Redesigning a small helical binder for the R-phenyllactate dehydratase activator

The target was the activator of R-phenyllactate dehydratase, a bacterial protein that switches on its partner enzyme: MAFFLGIDIGSFSAKGILLRDRSVQASFSCLSGGDYRGTAQKVRDALLSGAGMSPSEISHVTATGYGAKQVLFADGEKPDITCQGRGVAFLLPSARTVIDVGDLYSKVLRMDSAGHVHNFILSGKCAGGSGRLLQIMAKVLQVNLEDIGPLSLNSRNKVDFSTGCVVFSESEAVSLIAEGVSREDLLAGVHRALAAQIHSLAERVGIEEELVLTGGGATDAGLIMALEHSLKIPVRVPPEPLFTAALGAALLAREKALPRGA
The binder was an 81-residue minibinder, and the design we began with was this: MTEAEKYIERAVQFAKQTKAMFEADDDDDEDDRPRQERAYYLAEQIYLEFIKRMEEAGGDDEDAEDIADEAYRKMREVFRL

Structure prediction before any mutation:
Amino acid sequence: MAFFLGIDIGSFSAKGILLRDRSVQASFSCLSGGDYRGTAQKVRDALLSGAGMSPSEISHVTATGYGAKQVLFADGEKPDITCQGRGVAFLLPSARTVIDVGDLYSKVLRMDSAGHVHNFILSGKCAGGSGRLLQIMAKVLQVNLEDIGPLSLNSRNKVDFSTGCVVFSESEAVSLIAEGVSREDLLAGVHRALAAQIHSLAERVGIEEELVLTGGGATDAGLIMALEHSLKIPVRVPPEPLFTAALGAALLAREKALPRGA
Amino acid sequence: MTEAEKYIERAVQFAKQTKAMFEADDDDDEDDRPRQERAYYLAEQIYLEFIKRMEEAGGDDEDAEDIADEAYRKMREVFRL
């Protein structure tokens, strides 16, 4: 059995997948930090140590993500969205549209049954439709990011949050708090606004079911509910939705390592 | 110059033009990381467009990927990514 490594060095988080033939053997993630080169080595070393392996047992390493150039031990690089498509299609072969909610940018991509992406769109400059809005809200409300979903789901009263630029989101949140709006109602309003912006992006590239959510936003149950409400379409989340690009990179590493037509 | 070399040269020139437009559009208070990450995804859009055009012309898919990979790598060098 041959082993393959996919390493996704994002601007804020790094992810790795160790693949044995077509089976995921291990996953590891950490913050990207300021030293992408060192982080890439940490990700590889964690995966190999957990599997009891040496680097020489890896047949091919594919890097992806914003920091891919810093993965000096990689045998090649593949673009982030390309890797997303392959990873999602492997896990959910019926997927045709993928929404990836990242930190600074959300992406909506369209693909065929083999995970070949033919188009994608990126969210706007103000981090509209991205996870950065949720990070700002966590800071304003002094809650952990992972608590936002549960808090939002406890909302009892509908509160409108502006669909405008993220730049004004902090002042709008403070104003609503001063008016006596609960944090639960505020977060549900934020989730609806974020879902509306993502919905708008999805409509621009076109929506073909099945619709899949990946990235950090896929771990937020409140966001998932708001998206399903806005889209009127079921939203599927693959296993380990943070790792789909790293998985795609590992699958592409396997393709490069194997003889054509084998 | 081969067709592959022409494509790679065009991709590099587009990246240089895009970089110049970002720098001319400077805002003193903006974090460069959003702009750099946006450039990263623009390079991928060009990568996908090249693959699509080569497939429409009936080219060998593996050759098209190799050329697109080289163009992509060079565009990222222009962006210092």

All structures and binding effects described here were computed, not measured. Each mutant was built on the best design so far, which I call the incumbent, and compared with it.

The target's site mixed greasy and charged surface. I81, V117, F120 and L122 offered nonpolar contact, Y66 and Y105 added aromatic rings, and P79 lay close by. Around them sat basic residues, K78, K107, K256 and R260, and acidic ones, E77, D80 and E255. The binder met this surface with two helices. Helix 2 supplied P34, E37, Y40, Y41, E44 and L48, which covered the greasy part and hydrogen-bonded around it. Helix 3 supplied E62, E65, D66 and D69, whose acids faced the target's lysines and R260.

1. The first mutant carried P34V, on helix 2, and is predicted to diminish binding greatly. In the incumbent, the backbone at P34 hydrogen-bonded to the target's Y105. V34 lost that bond and packed against the target's L104 instead. The likely reason is that a little nonpolar contact did not repay the lost hydrogen bond. The incumbent stayed.

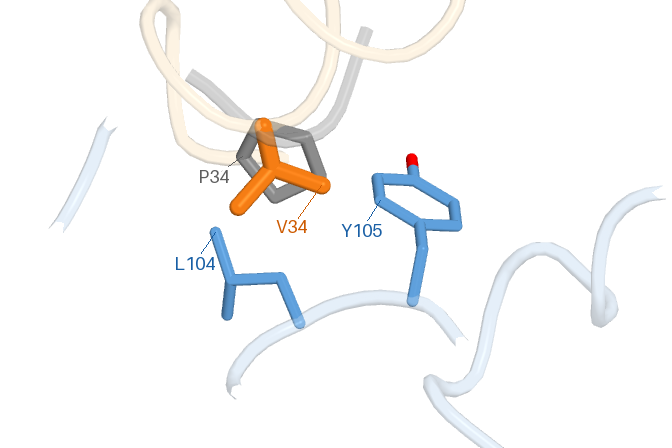
P34V on the binder, with the old side chain in gray, the new one in orange, and the target's L104 and Y105 in blue. Throughout, dashed lines are the polar contacts of just the one model drawn; the discussion ignores those that don't recur across predictions.

2. Next came P34Y + D69W + Y72K, one substitution on helix 2 and two on helix 3. Together they are predicted to diminish binding by a large margin, and the model could not place the mutant confidently. Before, D69 formed a salt bridge with the target's K78, and Y72 packed on P79. Tryptophan cannot replace an acid's charge, which may have contributed, but the three effects cannot be separated. The incumbent was kept.

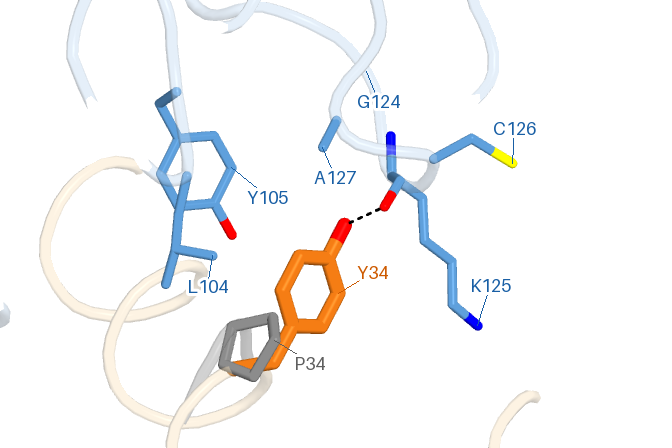
P34Y on the binder, near L104, Y105, G124, K125, C126 and A127 of the target.

3. L48M, a single substitution on helix 2, is predicted to diminish binding, though not drastically. Both L48 and M48 packed on the target's V117 and F120, so the contacts do not explain the loss. The incumbent did not change.

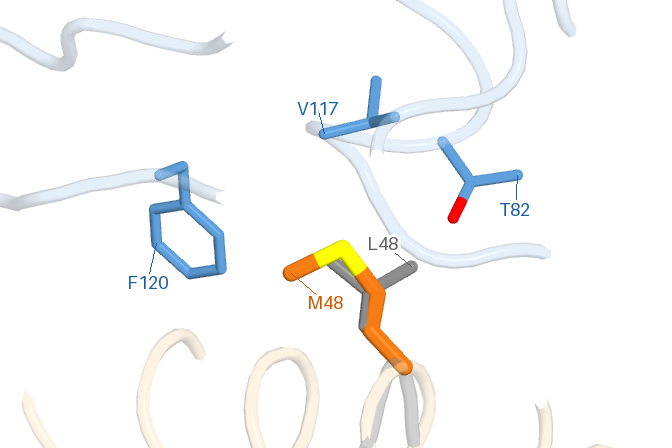
L48M on the binder, near the target's T82, V117 and F120.

4. Y40R + Q45R + L48N changed three helix 2 positions at once, and predicted binding came out about level. Y40 had packed on the target's G65, Y66 and D80 and hydrogen-bonded to the backbone of G65 and D80. R40 kept the G65 bond and gained a salt bridge with D80, but sat near the like-charged K107. R45 added a hydrogen bond to the backbone of F120, while N48 lost contact with V117. Gains and losses probably offset one another. With no clear gain, the incumbent stood.

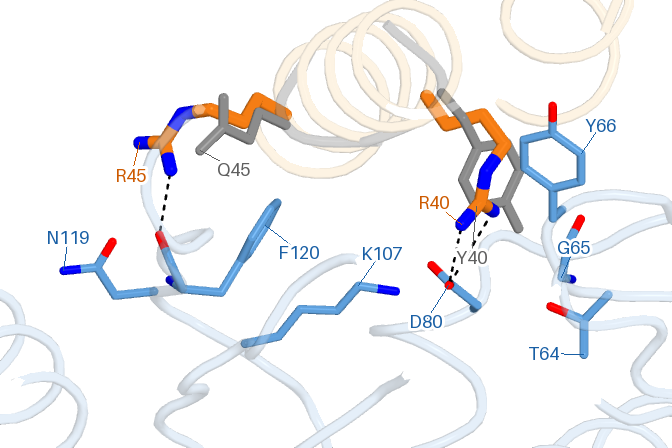
Y40R and Q45R on the binder, near T64, G65, Y66, D80, K107, N119 and F120 of the target.

5. E44L, on helix 2, is predicted to diminish binding severely, with no reliable placement for the mutant. E44 had been busy: it packed on the target's P79, I81 and F120, and hydrogen-bonded to T82 and to the backbone of D80, I81 and T82. Leucine is nonpolar and can make none of those hydrogen bonds, which plausibly accounts for the drop. The incumbent remained.

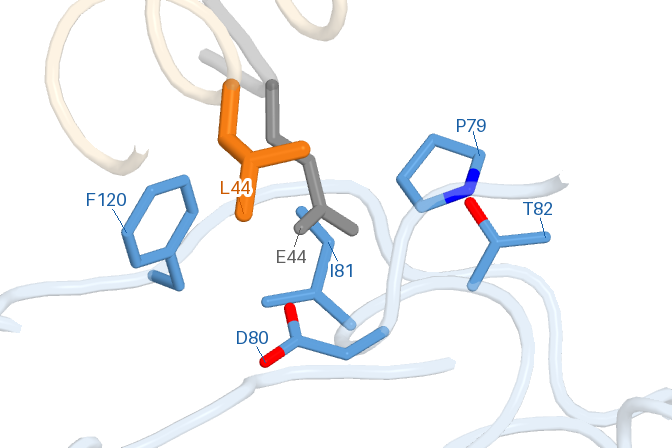
E44L on the binder, near the target's P79, D80, I81, T82 and F120.

6. Y7F + E37F + Y40F put three phenylalanines into the binder, and the mutant is predicted to diminish binding. Y7, on helix 1, had no steady contact with the target before or after. F37 packed on S11, Y66, L104 and Y105 but gave up E37's hydrogen bond to S11. F40 kept its packing on G65, Y66 and D80, yet lost the bonds to the backbone of G65 and D80. Lost polar contacts may have outweighed the added ring, though no single substitution can be blamed. The incumbent held.

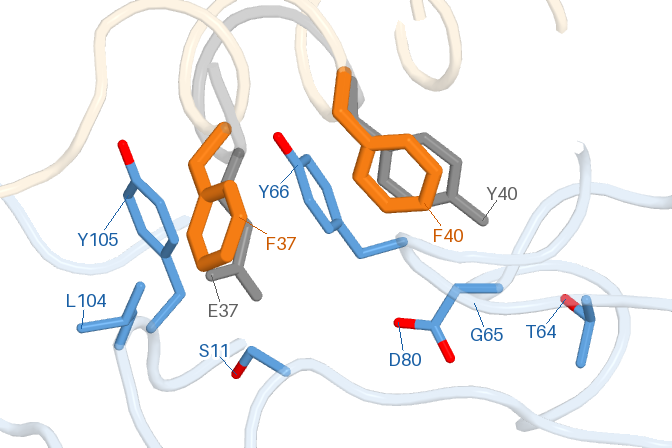
Y40F and E37F on the binder, near S11, T64, G65, Y66, D80, L104 and Y105 of the target.

7. P34K + L48F + L81D touched helix 2 twice and the loop at the binder's end once. The mutant is predicted to diminish binding heavily, and its pose was uncertain. What stood to be lost was the backbone bond from P34 to Y105, L48's packing on V117 and F120, and L81's packing on Y66. Putting a charge in place of L81's greasy side chain may have hurt, but the three were never separated. The incumbent stayed in place.

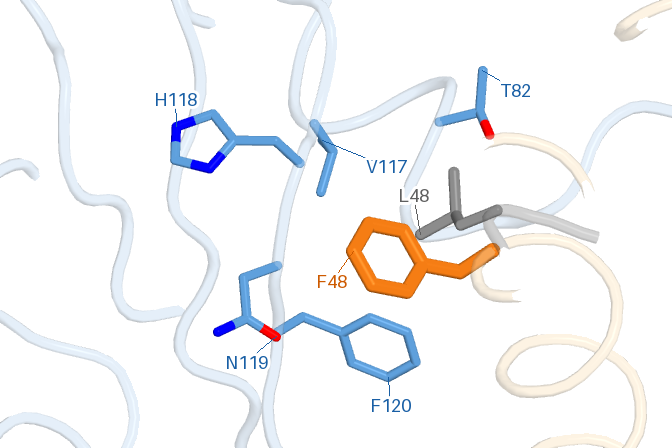
L48F on the binder, near the target's T82, V117, H118, N119 and F120.

8. E37K + R38Q on helix 2, with Y72F on helix 3, is predicted to diminish binding by a wide margin, again without a trustworthy pose. E37 had hydrogen-bonded to S11 and packed on Y66 and Y105, R38 had packed on Y105 and L122, and Y72 had packed on P79. With no dependable new contacts to read, the cause remains open. The incumbent was retained.

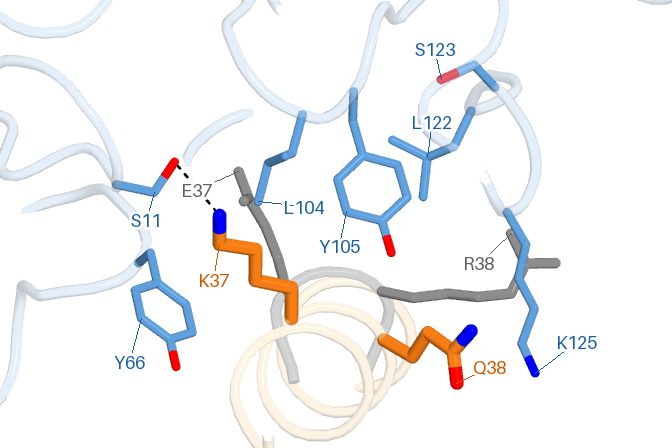
E37K and R38Q on the binder, near S11, Y66, L104, Y105, L122, S123 and K125 of the target.

9. L48K, alone on helix 2, is predicted to diminish binding strongly, and the model gave no dependable placement. L48 had packed on the target's V117 and F120. A charged lysine is a poor match for those nonpolar side chains, which is the likely reason. The incumbent was unchanged.

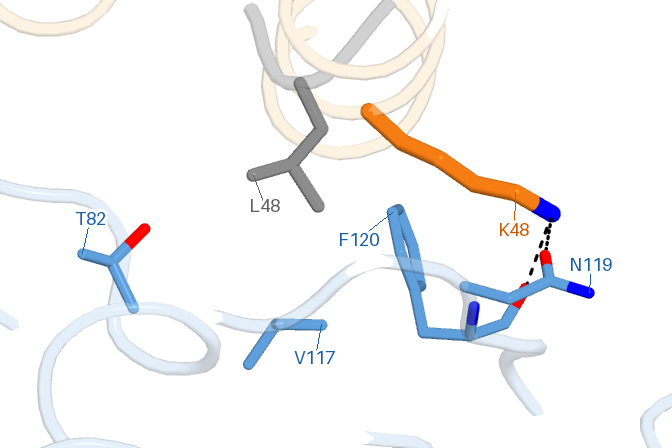
L48K on the binder, near the target's T82, V117, N119 and F120.

10. E44Y returned to the middle of helix 2 and is predicted to diminish binding greatly. This time the pose could be read. Y44 still packed on P79, I81 and F120 and still hydrogen-bonded to T82, but the bonds to the backbone of D80, I81 and T82 were gone. Nearby, Y41 lost its bond to K107 and Y47 its bond to K78. The lost hydrogen bonds probably mattered more than the retained packing. The incumbent stood.

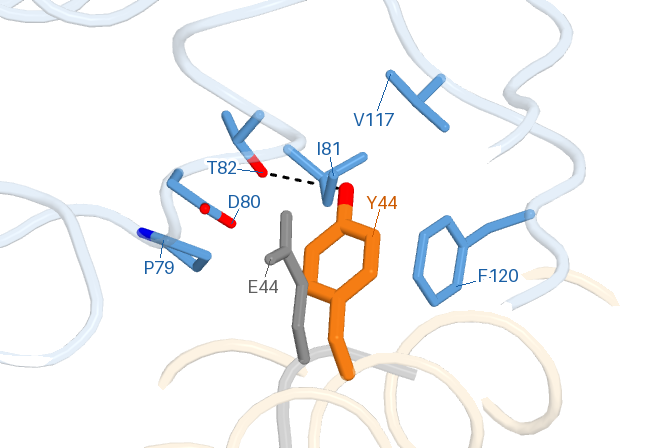
E44Y on the binder, near P79, D80, I81, T82, V117 and F120 of the target.

11. D61H, on helix 3, is predicted to boost binding, and it became the new incumbent. D61 had made no steady contact with the target, whereas H61 packed on the target's H116. The gain may come from one aromatic ring resting against another where there had been no contact.

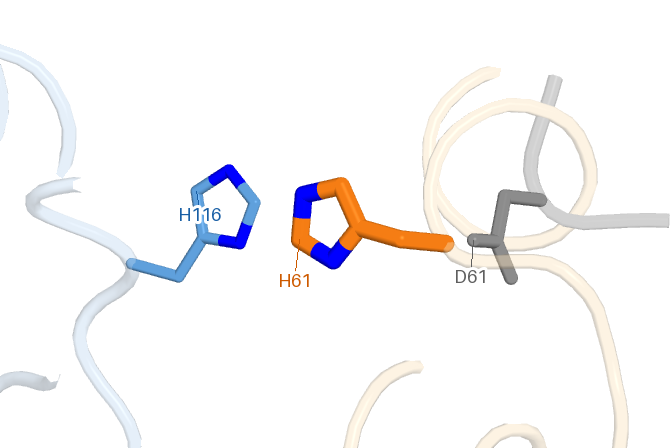
D61H on the binder, near the target's H116.

12. E62P, next door on helix 3, is predicted to diminish binding by a large margin. E62 had packed on the target's R260 and formed a salt bridge with it, despite lying near the like-charged E255. P62 kept only a backbone hydrogen bond to R260, and H61 lost its packing on H116. Proline has no charge to offer R260, a probable cause of the drop. The incumbent, with H61, was kept.

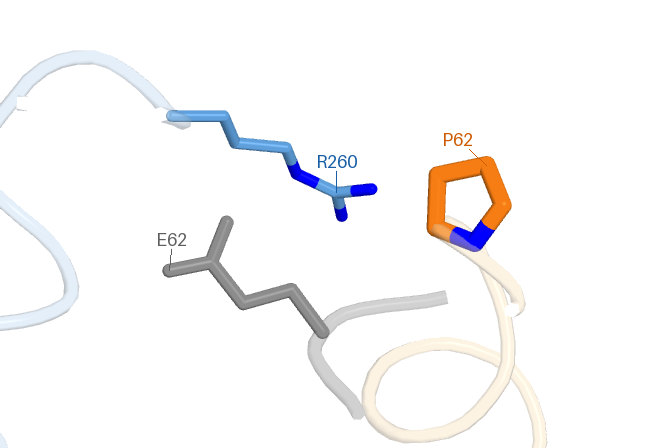
E62P on the binder, with the old binder laid onto the new pose, near the target's R260.

13. E44G + D66N + D69E combined one helix 2 substitution with two on helix 3, and the mutant is predicted to diminish binding severely. G44 made only slight contact with P79 and I81. N66 exchanged salt bridges with K256 and R260 for a hydrogen bond to K256, while E69 kept D69's contacts with K78 and K256. Glycine's missing side chain is a reasonable suspect, though the trio was tested only together. The incumbent remained.

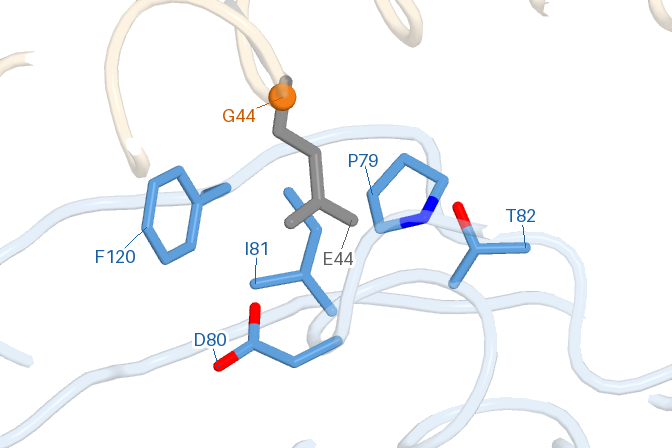
E44G on the binder, near P79, D80, I81, T82 and F120 of the target.

14. E37I + Y72F + R76N, one substitution on helix 2 and two on helix 3, is predicted to boost binding, and all three were carried forward in a new incumbent. I37 kept the packing on Y66 and Y105 but lost the bond to S11. F72 still packed on P79. N76 gave up R76's salt bridge with E77 and its hydrogen bond to the backbone of Y66, while H61 gained a hydrogen bond to H116. Isoleucine may suit the two target rings by being nonpolar, but the credit cannot be divided among the three.

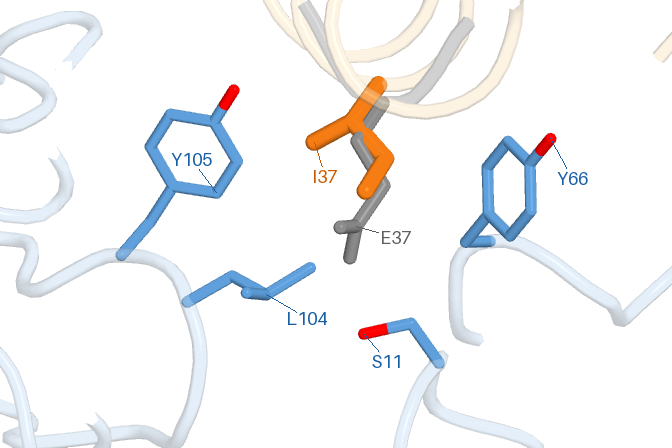
E37I on the binder, near the target's S11, Y66, L104 and Y105.

15. Y41R + E62Q + F72K is predicted to diminish binding heavily, and the pose was not credible enough to interpret. Y41 had hydrogen-bonded to D80 and K107 and packed on D80, I81, K107, F120 and L122. E62 had its salt bridge with R260, and F72 its packing on P79. An arginine at 41 would bring positive charge towards K107, a possible contributor among the three. The incumbent was not replaced.

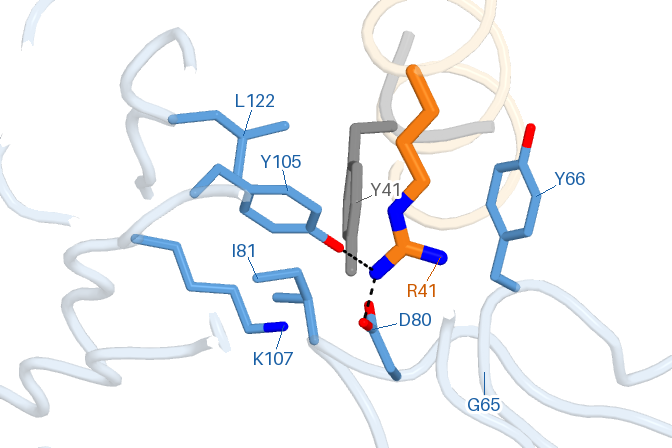
Y41R on the binder, near G65, Y66, D80, I81, Y105, K107 and L122 of the target.

16. E44K + L48F + E65G is predicted to diminish binding greatly, with no settled placement. At stake were E44's hydrogen bonds to T82 and the neighboring backbone, L48's packing on V117 and F120, and E65's salt bridge with K78. Glycine cannot supply the charge that K78 had met, which may be part of the story. The incumbent stayed.

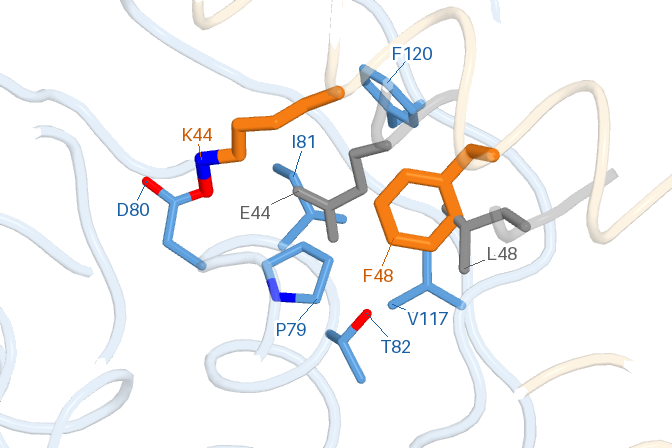
E44K and L48F on the binder, near the target's P79, D80, I81, T82, V117 and F120.

17. Y40R, now tested alone on helix 2, left predicted binding essentially unchanged. R40 kept the hydrogen bond to the backbone of G65 and formed salt bridges with E77 and D80, but lost Y40's packing on Y66. H61 also lost its hydrogen bond to H116. New charge pairing seems to have roughly balanced what was given up. The incumbent kept Y40.

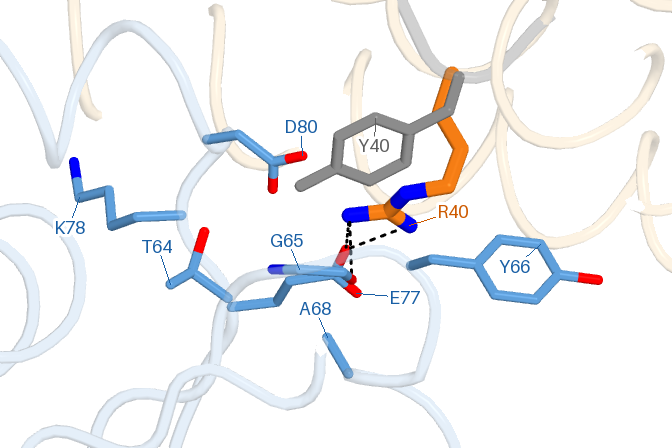
Y40R on the binder, near T64, G65, Y66, A68, E77, K78 and D80 of the target.

The best design overall was therefore the mutant from paragraph 14, which carried D61H, E37I, Y72F and R76N. It is predicted to bind far better than the starting design: MTEAEKYIERAVQFAKQTKAMFEADDDDDEDDRPRQIRAYYLAEQIYLEFIKRMEEAGGDHEDAEDIADEAFRKMNEVFRL

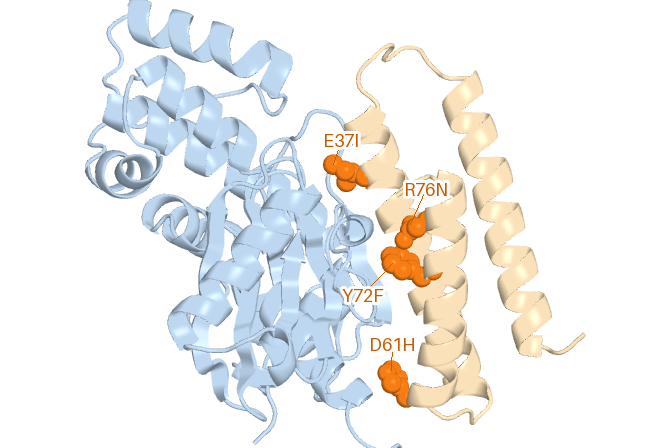
The whole final complex, with the target in pale blue, the binder in pale orange, and the side chains that differ from the start as orange spheres.

What, then, did this target want from a binder? The predictions favored an acid at position 44 most clearly. Leucine and tyrosine each failed there alone, and glycine and lysine fell in combinations, so neither grease nor a single remaining hydrogen bond to T82 was enough. Position 34 favored proline, whose backbone bonded to Y105: valine alone cost a great deal, and tyrosine and lysine fared badly in company.

Position 48, facing V117 and F120, favored leucine. Methionine was worse and lysine much worse, although asparagine was tolerated alongside two arginines. Position 40 accepted tyrosine or arginine, both able to hydrogen-bond to the backbone of G65. Position 37 could take isoleucine against Y66 and Y105, but only as part of a group, and phenylalanine and lysine there belonged to weaker mutants.

On helix 3, the predictions favored histidine at 61, beside H116, and glutamate at 62, opposite R260. Acids at 65, 66 and 69 matched the target's basic residues, though their separate worth was never isolated. Phenylalanine at 72 appeared in both a better and a much worse mutant, so it cannot be judged alone, while lysine there appeared only in poor ones. The advice is to keep the acids facing K78, K256 and R260, keep leucine against V117 and F120, and avoid replacing E44 or P34.